The target was a Roadblock/LAMTOR2 domain-containing protein from Gammaproteobacteria. Its binding site combined an exposed strand edge with the largely hydrophobic face of a neighbouring helix.

Target sequence: MSTTCQDEIRSILRLLKTSTQSDIIGACVVSTDGYLMASQMSTEIDGDRFSSMCASLLALARQMLTEVDIGEMQQVMVMGSNGISVLTYAGQNSVLALTTSPKAIQGRVLMESKRAAREIRRILEGDE

The starting design was an 80-residue minibinder: MDAFEEFARMMEEIRNAPLEERERLAEEALEFARRNPELLRALGVPGVFEVATKDGRRFLVSPAVARRSGKYYPGVIQLN

Here is the predicted structure of the unmutated complex.
Amino acid sequence: MSTTCQDEIRSILRLLKTSTQSDIIGACVVSTDGYLMASQMSTEIDGDRFSSMCASLLALARQMLTEVDIGEMQQVMVMGSNGISVLTYAGQNSVLALTTSPKAIQGRVLMESKRAAREIRRILEGDE
Amino acid sequence: MDAFEEFARMMEEIRNAPLEERERLAEEALEFARRNPELLRALGVPGVFEVATKDGRRFLVSPAVARRSGKYYPGVIQLN
Repeated sequence: MSTTCQDEIRSILRLLKTSTQSDIIGACVVSTDGYLMASQMSTEIDGDRFSSMCASLLALARQMLTEVDIGEMQQVMVMGSNGISVLTYAGQNSVLALTTSPKAIQGRVLMESKRAAREIRRILEGDE
Repeated sequence: MDAFEEFARMMEEIRNAPLEERERLAEEALEFARRNPELLRALGVPGVFEVATKDGRRFLVSPAVARRSGKYYPGVIQLN
């Protein structure tokens, strides 16, 4: 991924945090192979470990849905004890992952995640 | 009854409910899971999460329930 693409994605992540009035407290883009591609997360979070966990979760979810013949995943929402995490495919090989405060408005977070993921997909894969 | 058994029972309640009641019941089950952190983390992954598919369907998915039953089906419930 080019430095220009990385900068554009970081800008999208920063805007995502500000446009949701801090409901979204951290965001990153990870590859489906488990590599961190861009980050606007706290420095306390090990980005490589977080990326690997996201990829493992999506692989497990895909396996469970495949066994019951459900179709193509778009978005995964995970409950935490202190907020939620949302993973949204941003193309074939990348995922927008974000975390929220416990007071976040879930519907808004899900909608904004889809919007940001489409913009990230355009940057990574072109206009399709 | 431990939290995993109770959560599995709540999922079966959702499965046996009419489709229009499932989102409400799922919110109750997820609130239960939030209060029982062992359900949120199983095998290094979340014990329960929601998946939206591209065709607009939503599912409650629980690796924890699937693991206890030995089958994937009990751990995947359509919500809409």

All structures and outcomes here were computed rather than measured, so every effect on binding is a prediction.

The binder's first strand and following loop, F49 to K54, paired with the target backbone between E72 and M77. Binder F59, V61, P63, Y72 and V76 covered the target's helix and loop from L60 to I70, while binder L30 and L40 rested on target M79.

For P46F, the predicted outcome against the starting design was a loss of binding. The loop proline had touched target L57 and V78, whereas phenylalanine met target L60, which binder V45 no longer reached. The larger ring apparently could not occupy the proline's place.

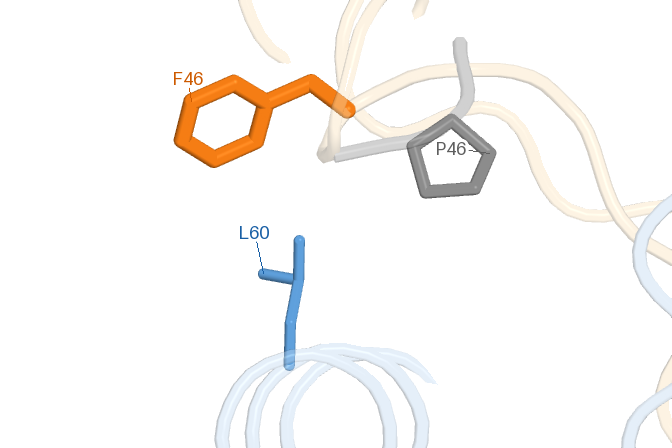
P46F beside target L60, with the old binder laid onto the new pose, the old side chain gray, the new one orange and target residues blue. In every panel, a dashed line is a polar contact in that particular model; the description keeps to bonds found in a majority of the models.

Combining E50P with K54D made the modelled hold far looser, and no reliable complex emerged. The original residues had formed backbone hydrogen bonds with target M77 and E72, respectively. Proline lacks the amide hydrogen for strand pairing, and aspartate could repel E72, so either might have been responsible.

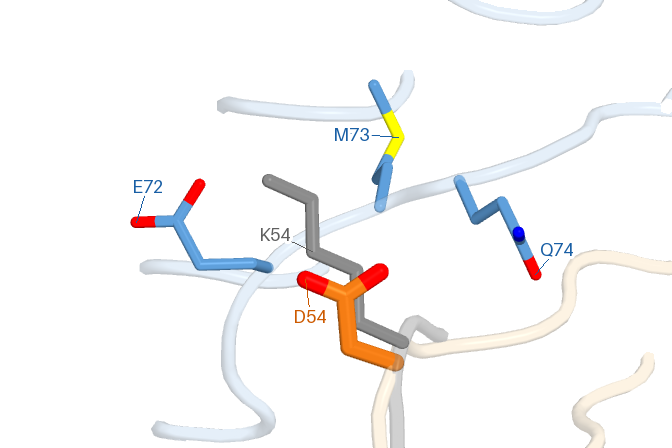
K54D laid onto the earlier pose, with target E72, M73 and Q74.

The F49P and R57W variant was predicted to bind far worse and could not be placed with confidence. Binder F49 had nestled among target L57, A61, V76 and V78, while R57 only grazed target I70. Proline in the pairing strand seemed the likelier cause, though it was not tested alone.

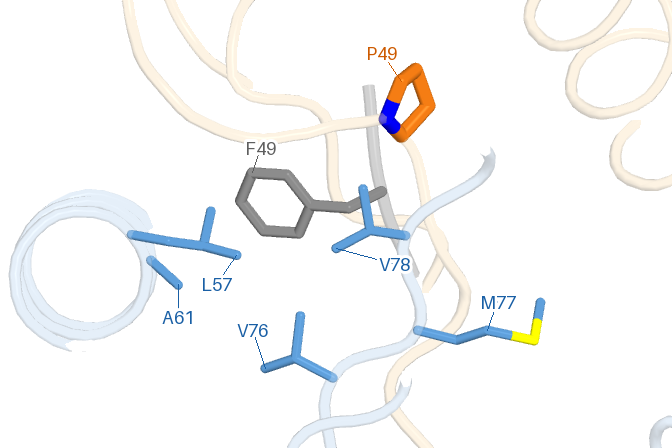
F49P laid onto the earlier pose, among target L57, A61, V76 and V78.

Given E50W and V76M, the binder was expected to bind less strongly. Tryptophan kept the backbone bond to target M77 and reached M79, and methionine added target L65 to M64 and V68. However, binder P46 shifted from target V78 to L60, and binder V45 and P63 lost contacts, suggesting that the added bulk disturbed the fit.

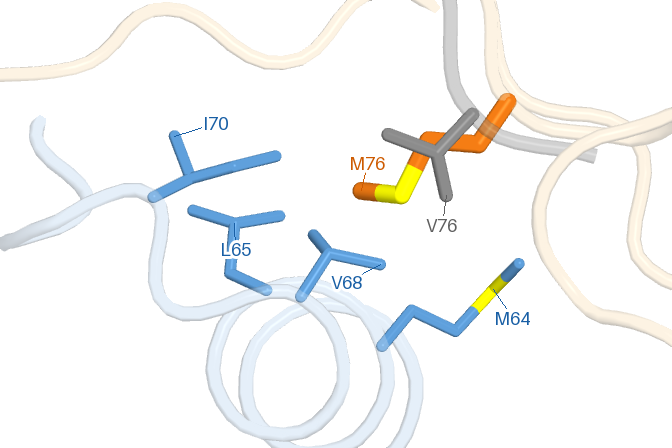
V76M against target M64, L65, V68 and I70.

The computed result of E50H with V51Q was a large loss, with no dependable pose. Binder E50 had paired with target M77, and V51 had sat against target L65 and M73. Burying a polar amide there would plausibly be costly, although the histidine's share remained unknown.

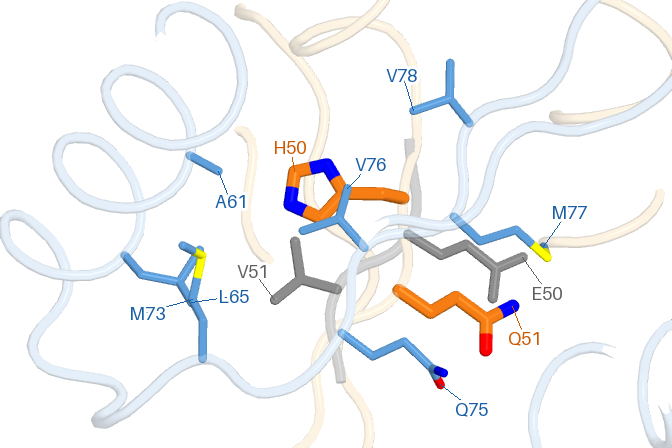
V51Q and E50H laid onto the earlier pose, near target L65, M73, V76 and M77.

The substitution A52L tightened the predicted hold and was carried forward. Leucine retained alanine's backbone bonds to target Q74 and Q75 and also lay against Q75, probably reinforcing the strand pairing. Elsewhere, binder P46 exchanged target V78 for L60, which binder V45 released.

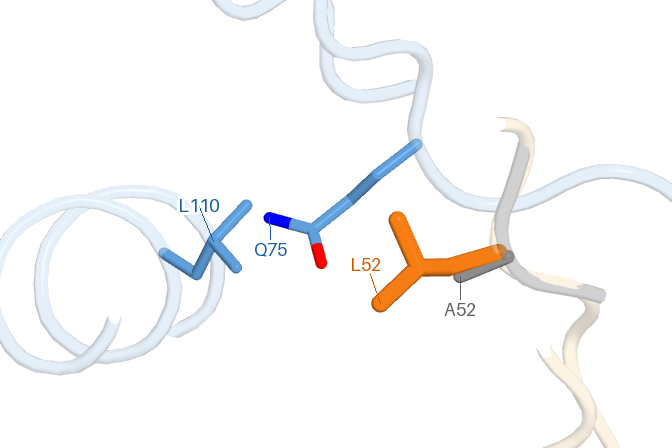
A52L with target Q75 and L110.

The variant adding R57D and Y73R bound about equally well in the model and was not kept. Binder R57 had hydrogen-bonded to the backbone of target I70, and Y73 had skimmed target V68. Neither replacement made a lasting contact, which suggested that these interactions were dispensable.

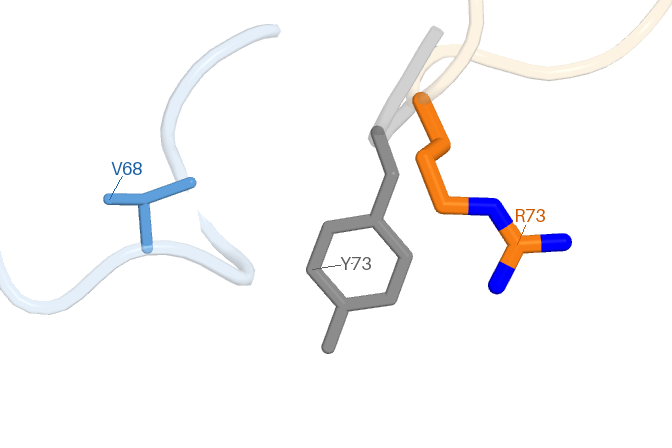
Y73R near target V68.

With L30W and F49I, the binder was predicted to bind more strongly, and both substitutions joined A52L. Leucine had by then only brushed target M79, whereas tryptophan covered M77 and M79. Isoleucine kept just target L57 of phenylalanine's partners, but binder V48 gained a backbone bond to target M79, and binder R34 and L40 settled against that methionine. The pair seemed to seat this end of the strand more closely.

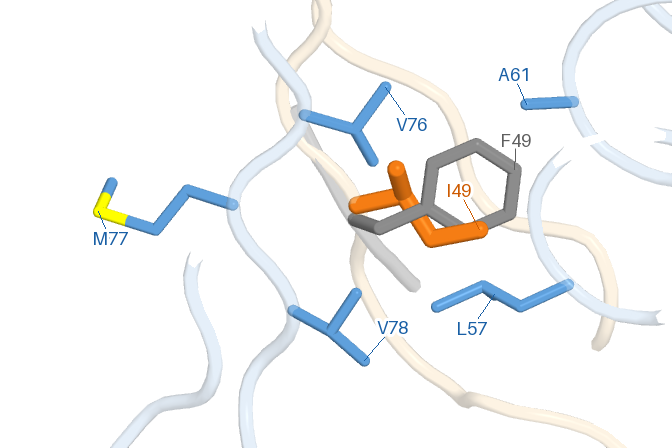
F49I among target L57, A61, V76 and V78.

Against the best design so far, R41D with L52I was a wash in predicted binding and was set aside. Aspartate gave up arginine's marginal contact with target S81. Isoleucine preserved the bonds to target Q74 and Q75 and also reached L110, while binder V51 lost touch with target V76.

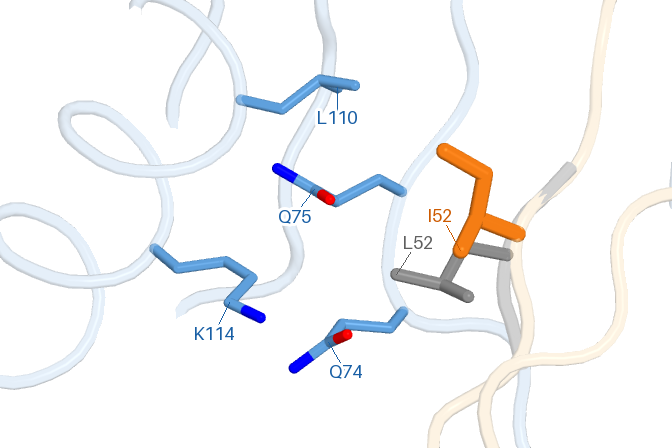
L52I with target Q74, Q75, L110 and K114.

Introducing R34M and P46L greatly loosened the computed hold, leaving the binder's position uncertain. Arginine had leaned on target M79 and proline on target L57. As with P46F, losing the proline may have altered the loop's shape, but its effect could not be separated from the arginine's.

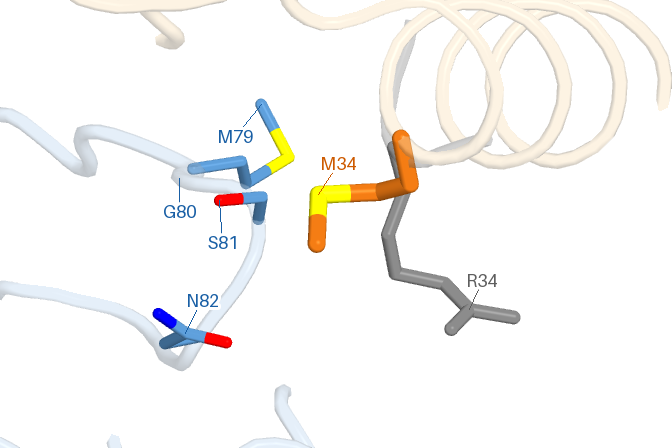
R34M beside target M79, G80, S81 and N82.

The V51L variant was modelled as a weaker binder. Leucine touched the same target residues as valine, L65, M73 and V76, yet binder F59 lost target L65 and binder Y72 lost target Q63. The space was probably already full, so that a longer side chain nudged the binder away from the helix.

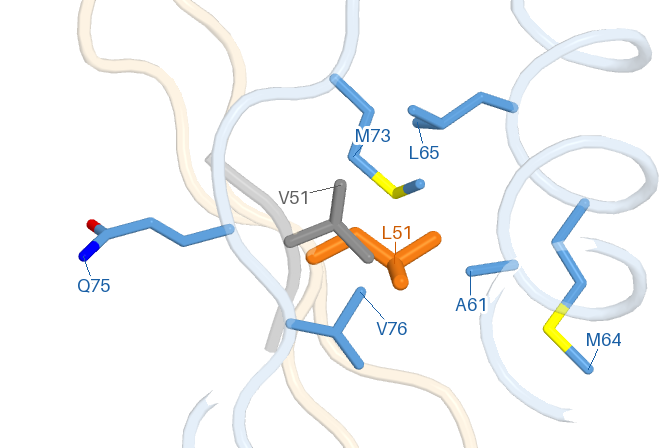
V51L surrounded by target A61, M64, L65, M73 and V76.

Carrying V51F and K54D, the binder was expected to bind much less strongly. Phenylalanine traded target M73 for A61 and M64, and binder F59 and Y72 lost the same contacts as with V51L. Aspartate gave up lysine's backbone bond and salt bridge to target E72 and set like charges side by side. Both crowding and repulsion may have contributed.

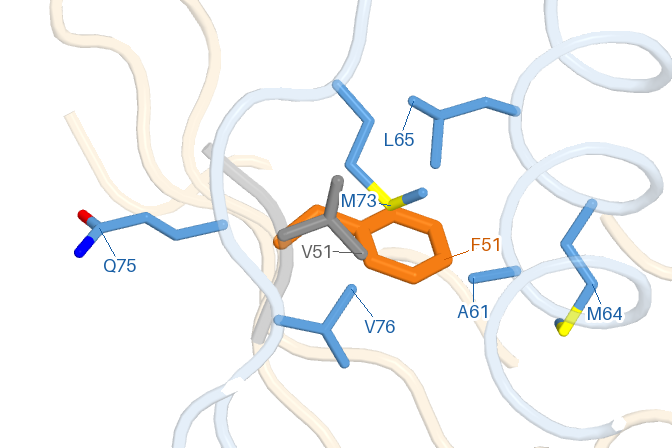
V51F surrounded by target A61, M64, L65, M73 and V76.

For Y72F, the predicted outcome was neither gain nor loss, so tyrosine stayed. Phenylalanine still lay on target Q63 and M64 and additionally touched T66. The hydroxyl therefore appeared to contribute little.

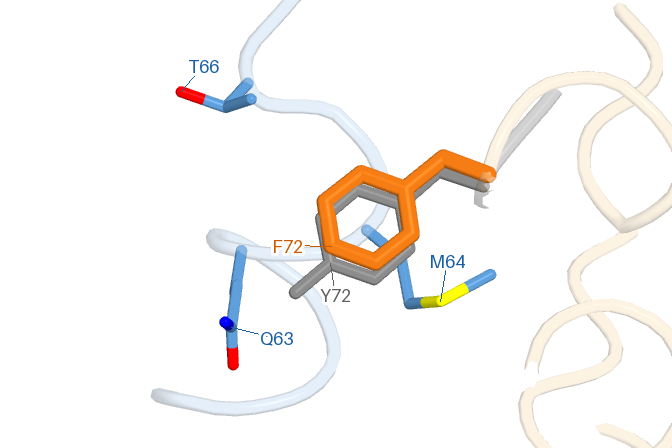
Y72F against target Q63, M64 and T66.

Pairing F59N with Y72I left the modelled grip far weaker, without a trustworthy arrangement of the two proteins. Binder F59 had covered target L65, V68 and I70, and Y72 had covered target Q63 and M64. Removing both rings presumably stripped much of the hydrophobic cover from this surface.

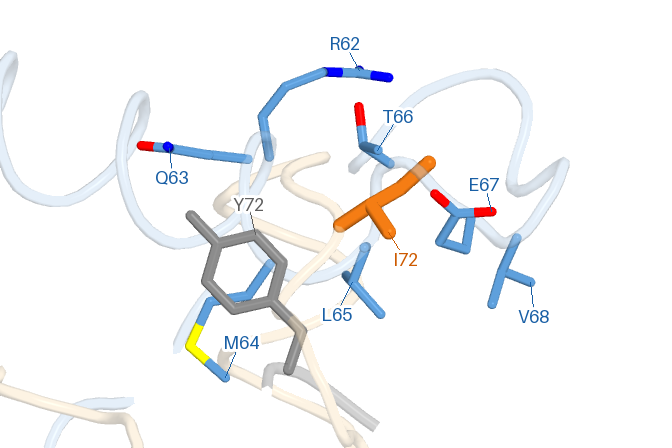
Y72I laid onto the earlier pose, along target R62 to V68.

The A33G and E50L variant was predicted to bind better and became the best design so far. Glycine came just within reach of target M79, where alanine had made no steady contact. Leucine kept glutamate's backbone bond and packing with target M77, and binder V76 gained target L65. A nonpolar neighbour may have suited M77 better, but the contacts changed too little to settle the cause.

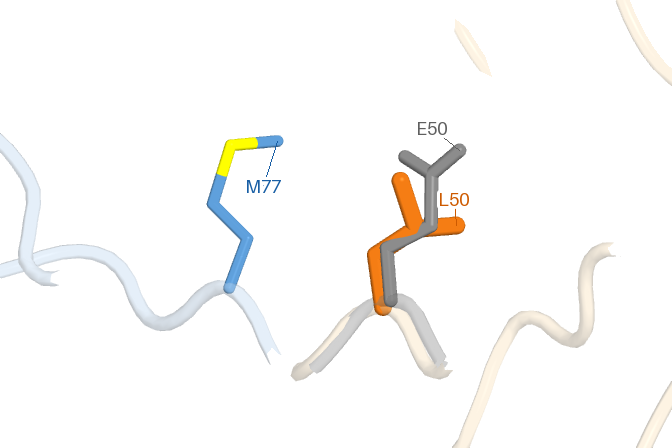
E50L beside target M77.

With W30Q alone, the binder was computed to bind far less strongly. Tryptophan had spanned target M77, V78 and M79, whereas glutamine reached only M79, and binder L40 lost target G80. This pointed to the value of a broad, mostly nonpolar ring over the methionines.

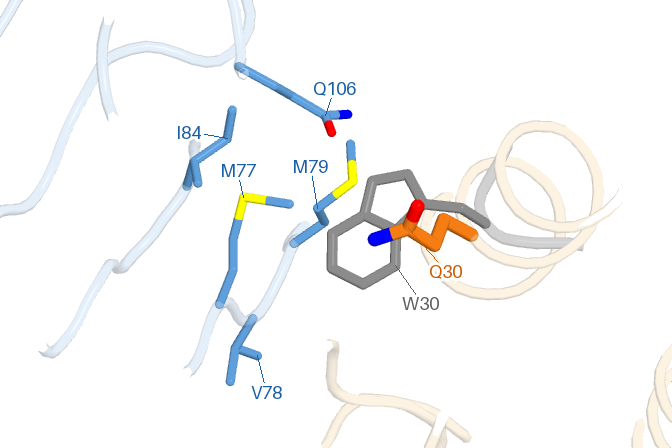
W30Q with target M77, V78, M79, I84 and Q106.

Relative to the best design so far, D55I brought a large predicted loss, and no convincing pose was found. The aspartate had made only glancing contact with target I70, so the interface did not explain the result. Aspartate often stabilises turns that isoleucine fits poorly, and it may have shaped the loop carrying binder K54.

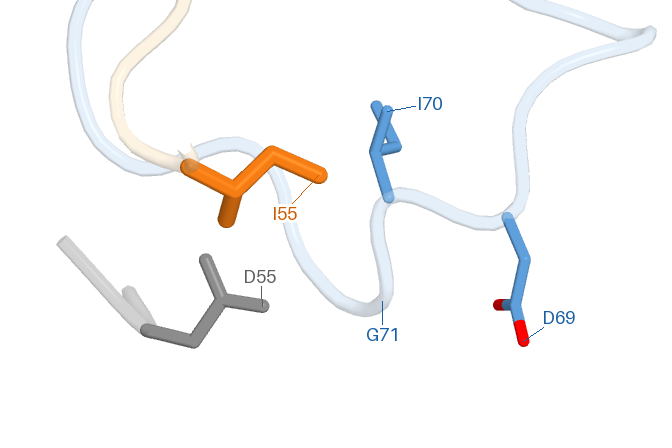
D55I laid onto the earlier pose, near target D69, I70 and G71.

Together, W30F and L50V loosened the predicted hold. Phenylalanine retained target M79 but not M77 or V78, while valine kept leucine's backbone bond and packing with M77. Binder I49 also lost contacts it had by then made with target V76 and V78. The smaller ring's shorter reach echoed W30Q, although valine may have contributed.

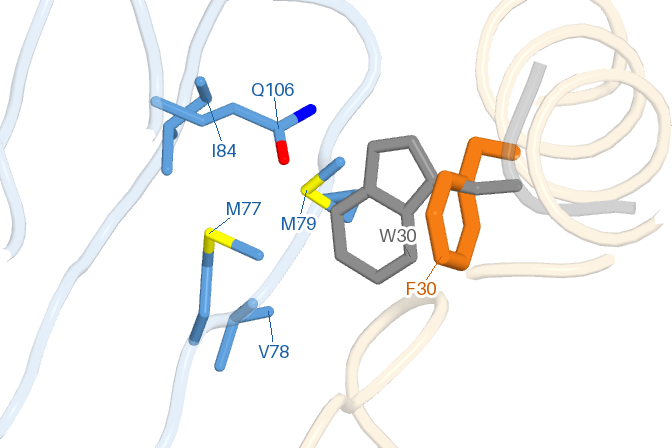
W30F with target M77, V78, M79, I84 and Q106.

The best design overall carried L30W, A33G, F49I, E50L and A52L. It was predicted to bind far better than the start, with a confidently modelled interface.

Final sequence: MDAFEEFARMMEEIRNAPLEERERLAEEAWEFGRRNPELLRALGVPGVILVLTKDGRRFLVSPAVARRSGKYYPGVIQLN

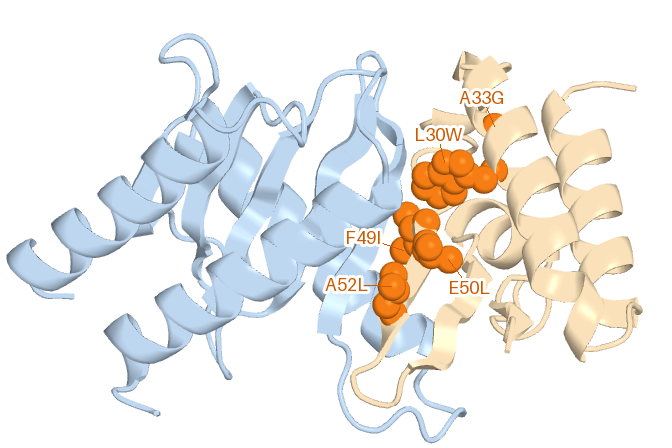
The whole final complex, with the target pale blue, the binder pale orange and side chains that differ from the start as orange spheres.

The predictions favored a binder that paired its backbone with the target's strand edge through positions 50, 52 and 54, flanked by well-fitted hydrophobic side chains. On the binder, that meant tryptophan at 30 over target M77 and M79, compact valine at 51 against target L65 and M73, and leucine, or probably isoleucine, at 52 beside target Q75. Isoleucine at 49 and leucine at 50 were favored only as parts of pairs. Evidence for lysine at 54 facing target E72, and for aromatic rings at 59 and 72 over the target helix, also came from paired substitutions.

The models disfavored enlarging binder V51, shrinking W30, or putting bulky hydrophobic residues in place of P46 and D55 in the loops. Proline in the pairing strand, a polar residue at 51 and negative charge beside target E72 each appeared only in combinations with far weaker predicted binding.